# A nanobody against a BFD-like [2Fe-2S] binding protein

How does a binder grip a surface that mixes charges, amides, exposed backbone and small hydrophobic patches? It must cover the nonpolar parts without leaving buried polar groups unpaired. This is the problem posed by the helices and loops of our site on the BFD-like [2Fe-2S] binding protein of Heliophilum fasciatum. Every structure and binding outcome here is computed, not measured.

The target, possibly one domain of the full protein: MAGNRTICATHDVDYLSIRKAMCAGARTTEELIKMAGVCAACDGCKTELDGILASVCGCKKVSLQAVVDAVNNGANTVEKVSEITGAGTGDGCGKCKVLIRNIIELGR

The starting nanobody: EVQLVESGGGQVETGGSLRLSCQASGSISSFSLMAWFRQRPGKEREFVATIIIEYGTTTYGSSVKGRFTISRDNAKSTVYLQMNSLKPEDTAVYYCYAMRNSRASWGQGTQVTVSS

Structure prediction before any mutation:
Amino acid sequence: MAGNRTICATHDVDYLSIRKAMCAGARTTEELIKMAGVCAACDGCKTELDGILASVCGCKKVSLQAVVDAVNNGANTVEKVSEITGAGTGDGCGKCKVLIRNIIELGR
Amino acid sequence: EVQLVESGGGQVETGGSLRLSCQASGSISSFSLMAWFRQRPGKEREFVATIIIEYGTTTYGSSVKGRFTISRDNAKSTVYLQMNSLKPEDTAVYYCYAMRNSRASWGQGTQVTVSS
């Protein structure tokens, strides 16, 4: 999925707002309700939120768990994470790198 | 603890092909990624290829891109490395690598030798 799109139609919350919340540490649907304002009940939320929370990079599909595992096994820079996982190497992936840094900081 | 067993190594002439296999002791569907590394004579262990298990997304080292393909068979708990257009500089011990639950596991390695 490239570019921005509405995810929560009820509260008009878009994909980039959800990614900003994840870059600030959101990892669960409850945290996205609090930090991004999603309703979690509309068709967009039911269809999309779990997949967004489980991934780091929409342009190069990389799971959040692969990045967390790499970080916990010593990948302590964005470059090291990108080498082993491919995360942050796609076109327009600036926000993916911010999320990777947040994961490095939190270990989650 | 997961065990990883590599096979398929051997000797081959320049330009030839080999297929490496790495069988895991349990289901690979629970892994976040599996990868191949190699250690060439006198060099440090280096990244070769990764597959992100959930999505099947692959990433390659620059020296092997276009010649090597990583793939998996979840039913056989196996990851493969298809190596085509082999060169003498591909001579190395090839290691299988996997991550799950914030733990990394290494295979014992399999020797690949590419003769001139």

Numbering is sequential along each chain, not by an antibody scheme. The binder's CDR1 and CDR3 face the target helix carrying Asp69 and Asn73, its CDR2 follows target residues Lys60 to Ser63, and its framework Phe37 and Phe47 meet target Ile84. Each variant mutates the running best and is compared with it.

## The Asp69 helix and the Ile84 patch

If Met99Ser is engineered into CDR3, the target is predicted to find the binder a tighter partner. Methionine lies against target Asp69, Ala70 and Asn73, while serine reaches only Asp69. However, the binder's Arg100 gains a backbone hydrogen bond to Asp69, and its Ala104 settles against Asn73, so the benefit may come from how the loop sits. This variant becomes the running best.

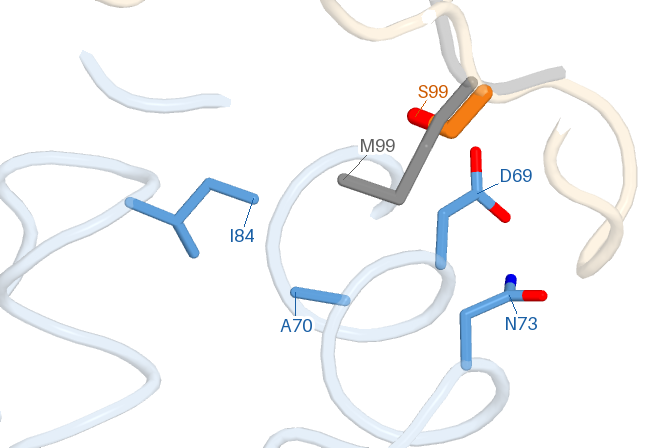
Met99Ser near target Asp69, Ala70 and Asn73, with the old side chain gray, the new one orange and target residues blue. These views use one predicted model apiece and draw its polar contacts as dashes; a bond that most other predictions lack is treated as absent in the text.

Checked in silico, Thr50Ile in CDR2 looks like a large downgrade, with no reliable binding arrangement. Threonine both touches target Ile84 and hydrogen bonds to its backbone. Isoleucine is bulkier and has no hydroxyl, so it probably leaves that backbone group unpaired. Thr50 stays.

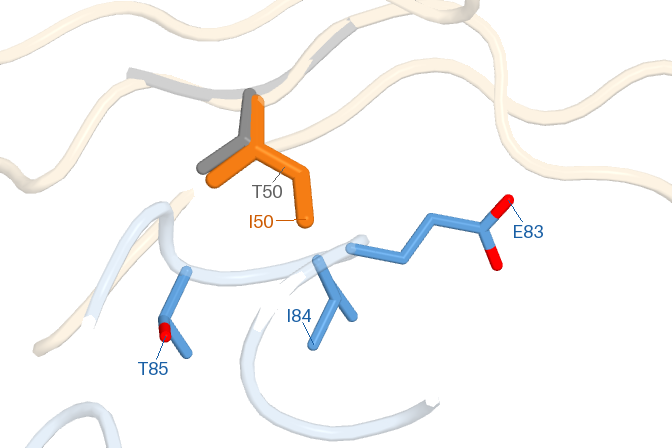
Thr50Ile, overlaid on the earlier pose, with target Glu83, Ile84 and Thr85.

Under Leu33Ser + Tyr55Arg + Arg103Glu, predicted binding is much worse, and no dependable complex emerges. In the binder, Leu33 grazes target Ala66, Ile84 and Thr85, Tyr55 covers target Lys61, Val62 and Ser63, and Arg103 brushes target Asp69 and Asn73. Arginine near Lys61 and glutamate near Asp69 could both meet repulsion, but we cannot separate the causes. All three are dropped.

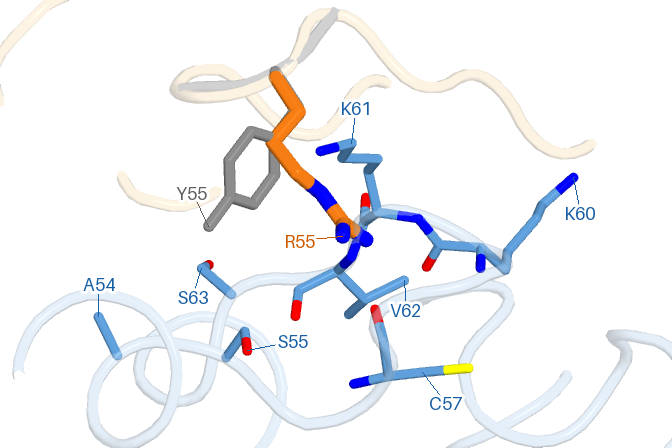
Tyr55Arg, overlaid on the earlier pose, with target Lys60, Lys61, Val62 and Ser63.

The Tyr97Ala variant is predicted to bind far less tightly than the running best. This CDR3 tyrosine rests on target Ile84, whereas alanine keeps no consistent contact. The binder's Leu33 and Ile52 gain contact with target Ala66, but its Phe37, Thr57 and Thr59 lose Ile84, Lys60 and Gly86, respectively. The ring seems to support the wider interface, and it stays.

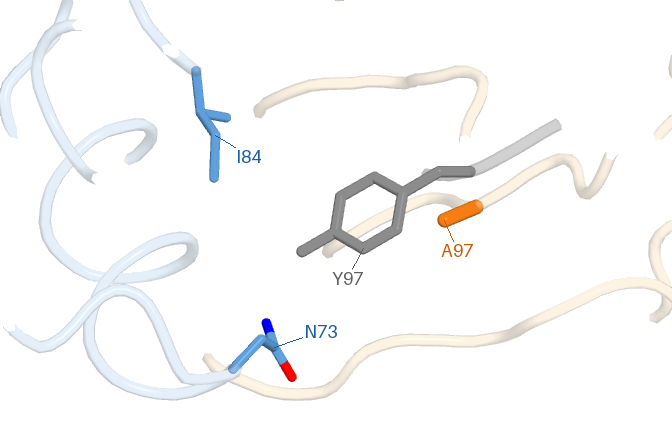
Tyr97Ala with target Asn73 and Ile84.

A quick computational pass suggests that Ala104Ser hurts binding badly, leaving its position on the target uncertain. This CDR3 alanine sits against target Asn73 and bonds to it through the backbone. Serine could keep that bond, so the contacts do not readily explain the loss; perhaps the spot suits only a small nonpolar group. Alanine stays.

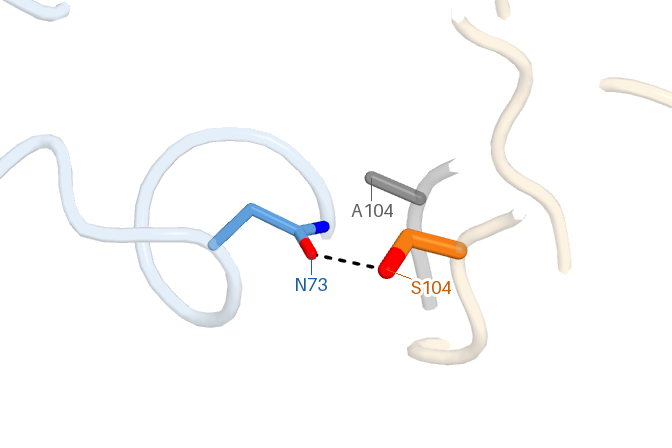
Ala104Ser beside target Asn73.

## The CDR2 rim and the helix face

With Glu54Phe engineered into CDR2, the target is expected to find a tighter partner. Glutamate only skims target Ser63, and phenylalanine makes no lasting target contact, so contacts do not explain the gain. Removing the charge or altering the loop's shape might. This variant is the new running best.

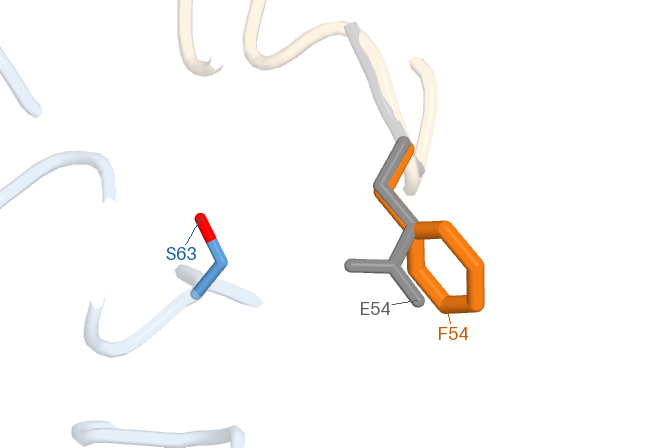
Glu54Phe near target Ser63.

In silico, Ser32Thr + Tyr97Asn + Asn101Leu looks like a severe downgrade, without a credible docked structure. The binder's Ser32 touches target Gln65 and Ala66 and hydrogen bonds to Asp69, while its Asn101 only just reaches Gln65 and Asp69. Losing the Tyr97 ring from target Ile84 could suffice, as the alanine variant suggests, though the other mutations may contribute. None is kept.

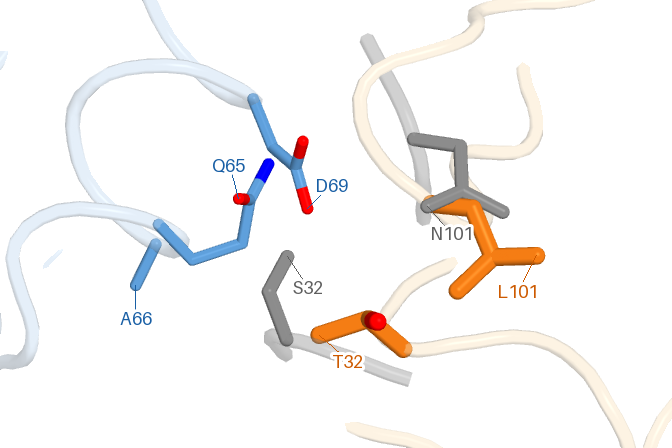
Ser32Thr and Asn101Leu with target Gln65, Ala66 and Asp69.

Under Ser32Asn + Tyr55Gly + Thr59Trp, computed binding is far worse, and the placement is unreliable. Asparagine changes the reach of the binder's hydrogen-bond partner for target Asp69, glycine removes the ring over target Lys61 to Ser63, and tryptophan adds bulk where threonine meets target Gly86. Any of these could be responsible, and the set is discarded.

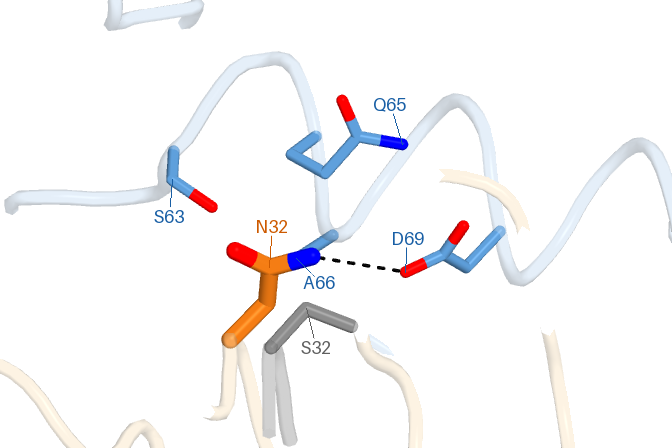
Ser32Asn with target Ser63, Gln65, Ala66 and Asp69.

The Ser99Leu variant is modelled to bind about as tightly as the running best. Leucine regains target Ala70 and Asn73. The binder's Arg100 loses its backbone bond to Asp69, but its Ser102 gains a hydrogen bond there, and its Thr58 a backbone bond to target Lys60. These changes may offset each other, and small size is evidently not required at position 99. Serine is retained.

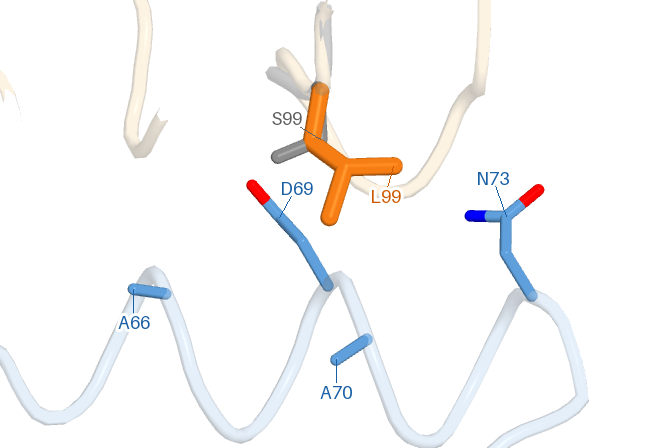
Ser99Leu with target Ala66, Asp69, Ala70 and Asn73.

A quick pass predicts that Ala104Trp greatly hurts binding, with no well-defined complex. The large indole may crowd target Asn73 and disrupt the binder's backbone bond to it. Together with the serine result, this suggests little tolerance for bulk or polarity, so Ala104 remains.

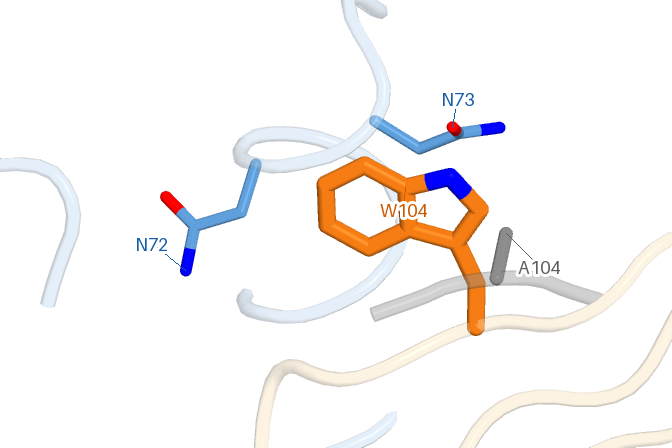
Ala104Trp beside target Asn72 and Asn73.

## The loops around Lys61 and Gly86

If Tyr55Glu + Thr59His + Ser99Tyr is introduced, the target is predicted to find a much looser partner, with no settled orientation. Glutamate might pair with target Lys61, but it cannot cover Val62 as tyrosine does. Rings also replace small side chains at target Gly86 and Asp69. The effects are entangled, and none of the three is adopted.

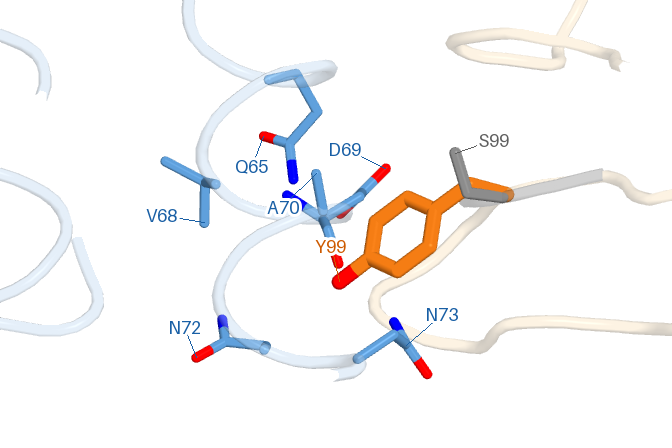
Ser99Tyr, overlaid on the earlier pose, with target Asp69, Ala70 and Asn73.

Checked computationally, Tyr55Leu looks like a major downgrade and yields no trustworthy arrangement. Here the binder's position 55 changes alone, and a hydrophobic substitute does not suffice. Target Lys61, Val62 and Ser63 probably suit tyrosine's broad, flat face, which could also account for the earlier combinations that replace it. Tyr55 stays.

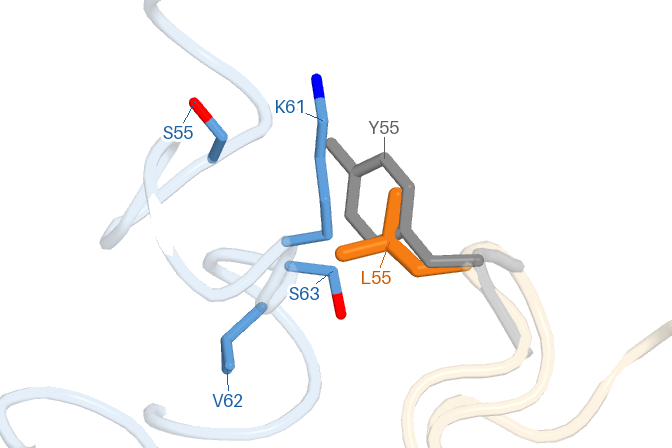
Tyr55Leu, overlaid on the earlier pose, with target Lys61, Val62 and Ser63.

Under Thr59Ile, predicted binding is essentially unaffected. This CDR2 position keeps target Gly86 and adds Thr85, while the binder's Leu33 gains target Ile84. The threonine hydroxyl appears dispensable here, unlike at position 50, yet the extra packing brings no clear benefit. The mutation is not carried forward.

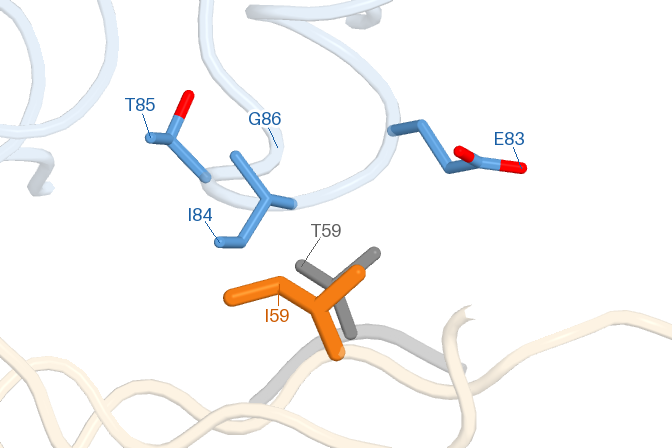
Thr59Ile with target Ile84, Thr85 and Gly86.

The Thr57Ser + Thr59Asn + Ser102Leu variant is predicted to bind more tightly than the running best, and replaces it. The binder's Ser57 keeps the hydrogen bond to the backbone of target Lys61, while its packing shifts from Lys60 to Lys61. Its Asn59 still meets target Gly86 and adds a bond to the backbone of Glu83.

In CDR3, Leu102 gives up serine's hydrogen bond to target Asn72 but still lies against that residue, and keeps its backbone bonds to Asp69 and Asn73. The binder's Leu33 and Thr50 also gain contact with target Ile84 and Thr85, respectively. No single mutation can take the credit.

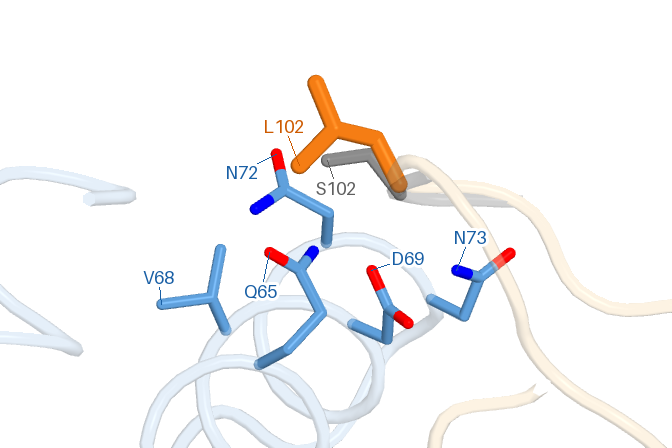
Ser102Leu with target Val68, Asp69, Asn72 and Asn73.

A quick pass on Ser99Leu in this new background again predicts a roughly neutral effect. Leucine adds target Ala70 and Asn73, and the binder's Arg100 loses its backbone bond to target Asp69. Packing seems to trade evenly against hydrogen bonding, so Ser99 stays.

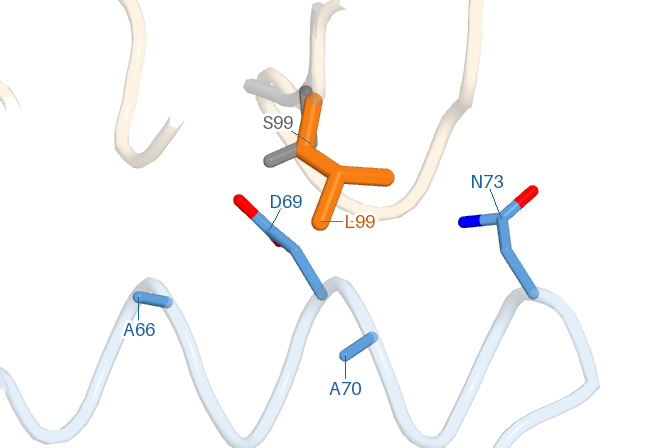
Ser99Leu in the new background, with target Asp69, Ala70 and Asn73.

With Ile52Leu built into CDR2, the target is expected to find a far looser partner, one that cannot be placed with confidence. Isoleucine fits against target Val62 and Thr85. Leucine is the same size but branches farther from the backbone, so shape probably matters as much as hydrophobicity. Ile52 is kept.

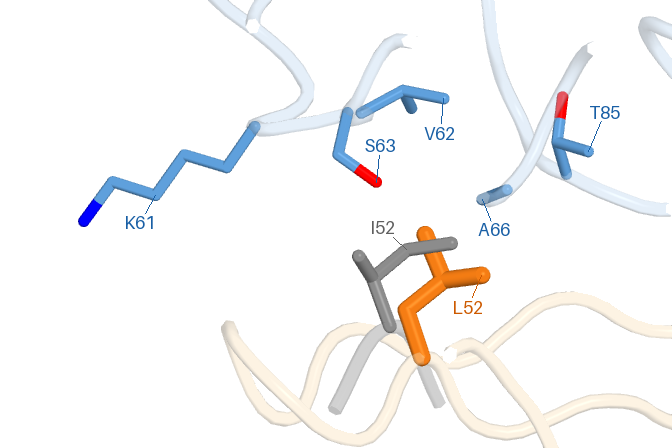
Ile52Leu with target Val62, Ala66 and Thr85.

In silico, Ser57Pro looks like a steep downgrade, with no convincing bound structure. Serine, like threonine before it, hydrogen bonds to the backbone of target Lys61. Proline has neither a hydroxyl nor a backbone NH, and may also distort CDR2. It is set aside.

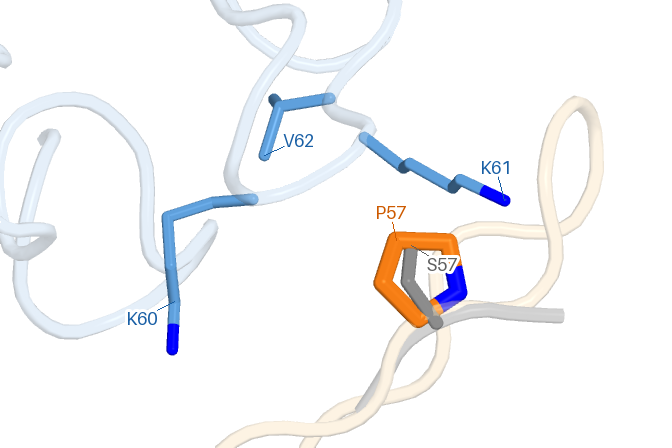
Ser57Pro, overlaid on the earlier pose, with target Lys60, Lys61 and Val62.

Under Asn59Gln, modelled binding is about the same. The longer amide keeps target Gly86 but loses the bond to the backbone of Glu83, and the binder's Thr50 loses target Thr85. Neither interaction appears essential, which cautions against crediting asparagine for the earlier gain. Asn59 remains.

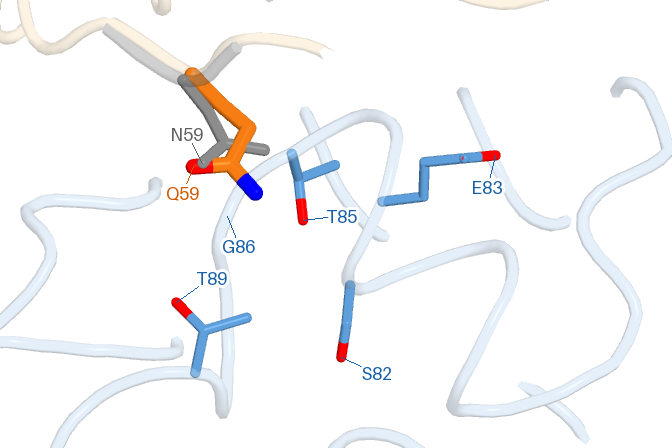
Asn59Gln with target Glu83, Thr85 and Gly86.

The Ser57Tyr variant is predicted to bind far less tightly than the running best, and its docking is uncertain. Tyrosine carries its hydroxyl much farther out than serine or threonine, so it probably cannot make the same bond to the backbone of target Lys61, and its ring may crowd the loop. Ser57 stays.

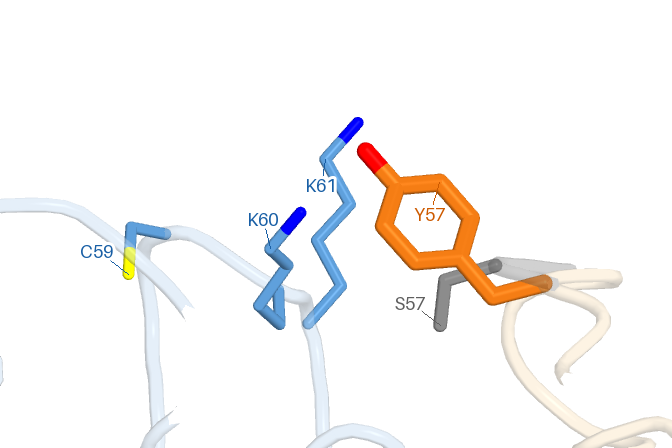
Ser57Tyr with target Cys59, Lys60 and Lys61.

## What this target wants from a binder

The best design carries Glu54Phe + Thr57Ser + Thr59Asn + Met99Ser + Ser102Leu. It is predicted to bind far better than the start, with a confidently modelled interface.

Its sequence: EVQLVESGGGQVETGGSLRLSCQASGSISSFSLMAWFRQRPGKEREFVATIIIFYGSTNYGSSVKGRFTISRDNAKSTVYLQMNSLKPEDTAVYYCYASRNLRASWGQGTQVTVSS

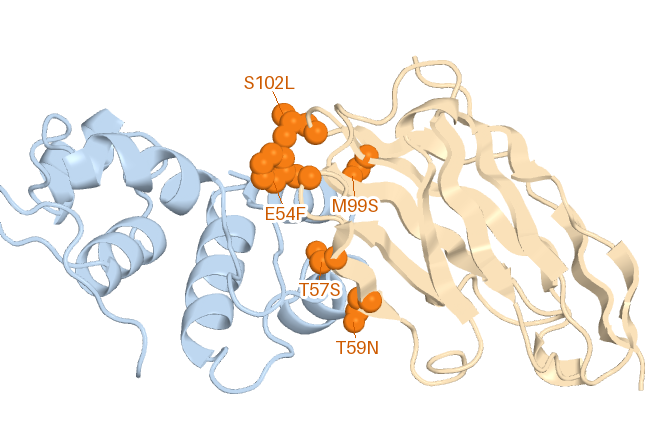
The final complex, with the target pale blue, the binder pale orange and the side chains that differ from the start as orange spheres.

The predictions favor aromatic cover for target Ile84, from the binder's Tyr97 alongside Phe37 and Phe47, although those phenylalanines are never varied. They favor Tyr55 over target Lys61 to Ser63, and beta-branched Ile52 against target Val62 and Thr85. Short hydroxyl side chains suit binder positions 50 and 57, which bond to the target backbone at Ile84 and Lys61.

Along the Asp69 helix, the favored CDR3 keeps its backbone hydrogen bonds and a small, nonpolar Ala104. The binder's Ser32 also bonds to target Asp69, but neither it nor Leu102 is tested alone. Binder position 99 accepts serine or leucine, position 59 accepts several medium-sized side chains, and position 54 prefers phenylalanine to glutamate for reasons the contacts leave open.

The predictions argue against removing the binder's rings at 55 and 97, or replacing the short hydroxyls at 50 and 57 with bulky or rigid side chains. Even conservative-looking swaps at 52 and 104 are best avoided, and added contacts alone are no guarantee of better predicted binding.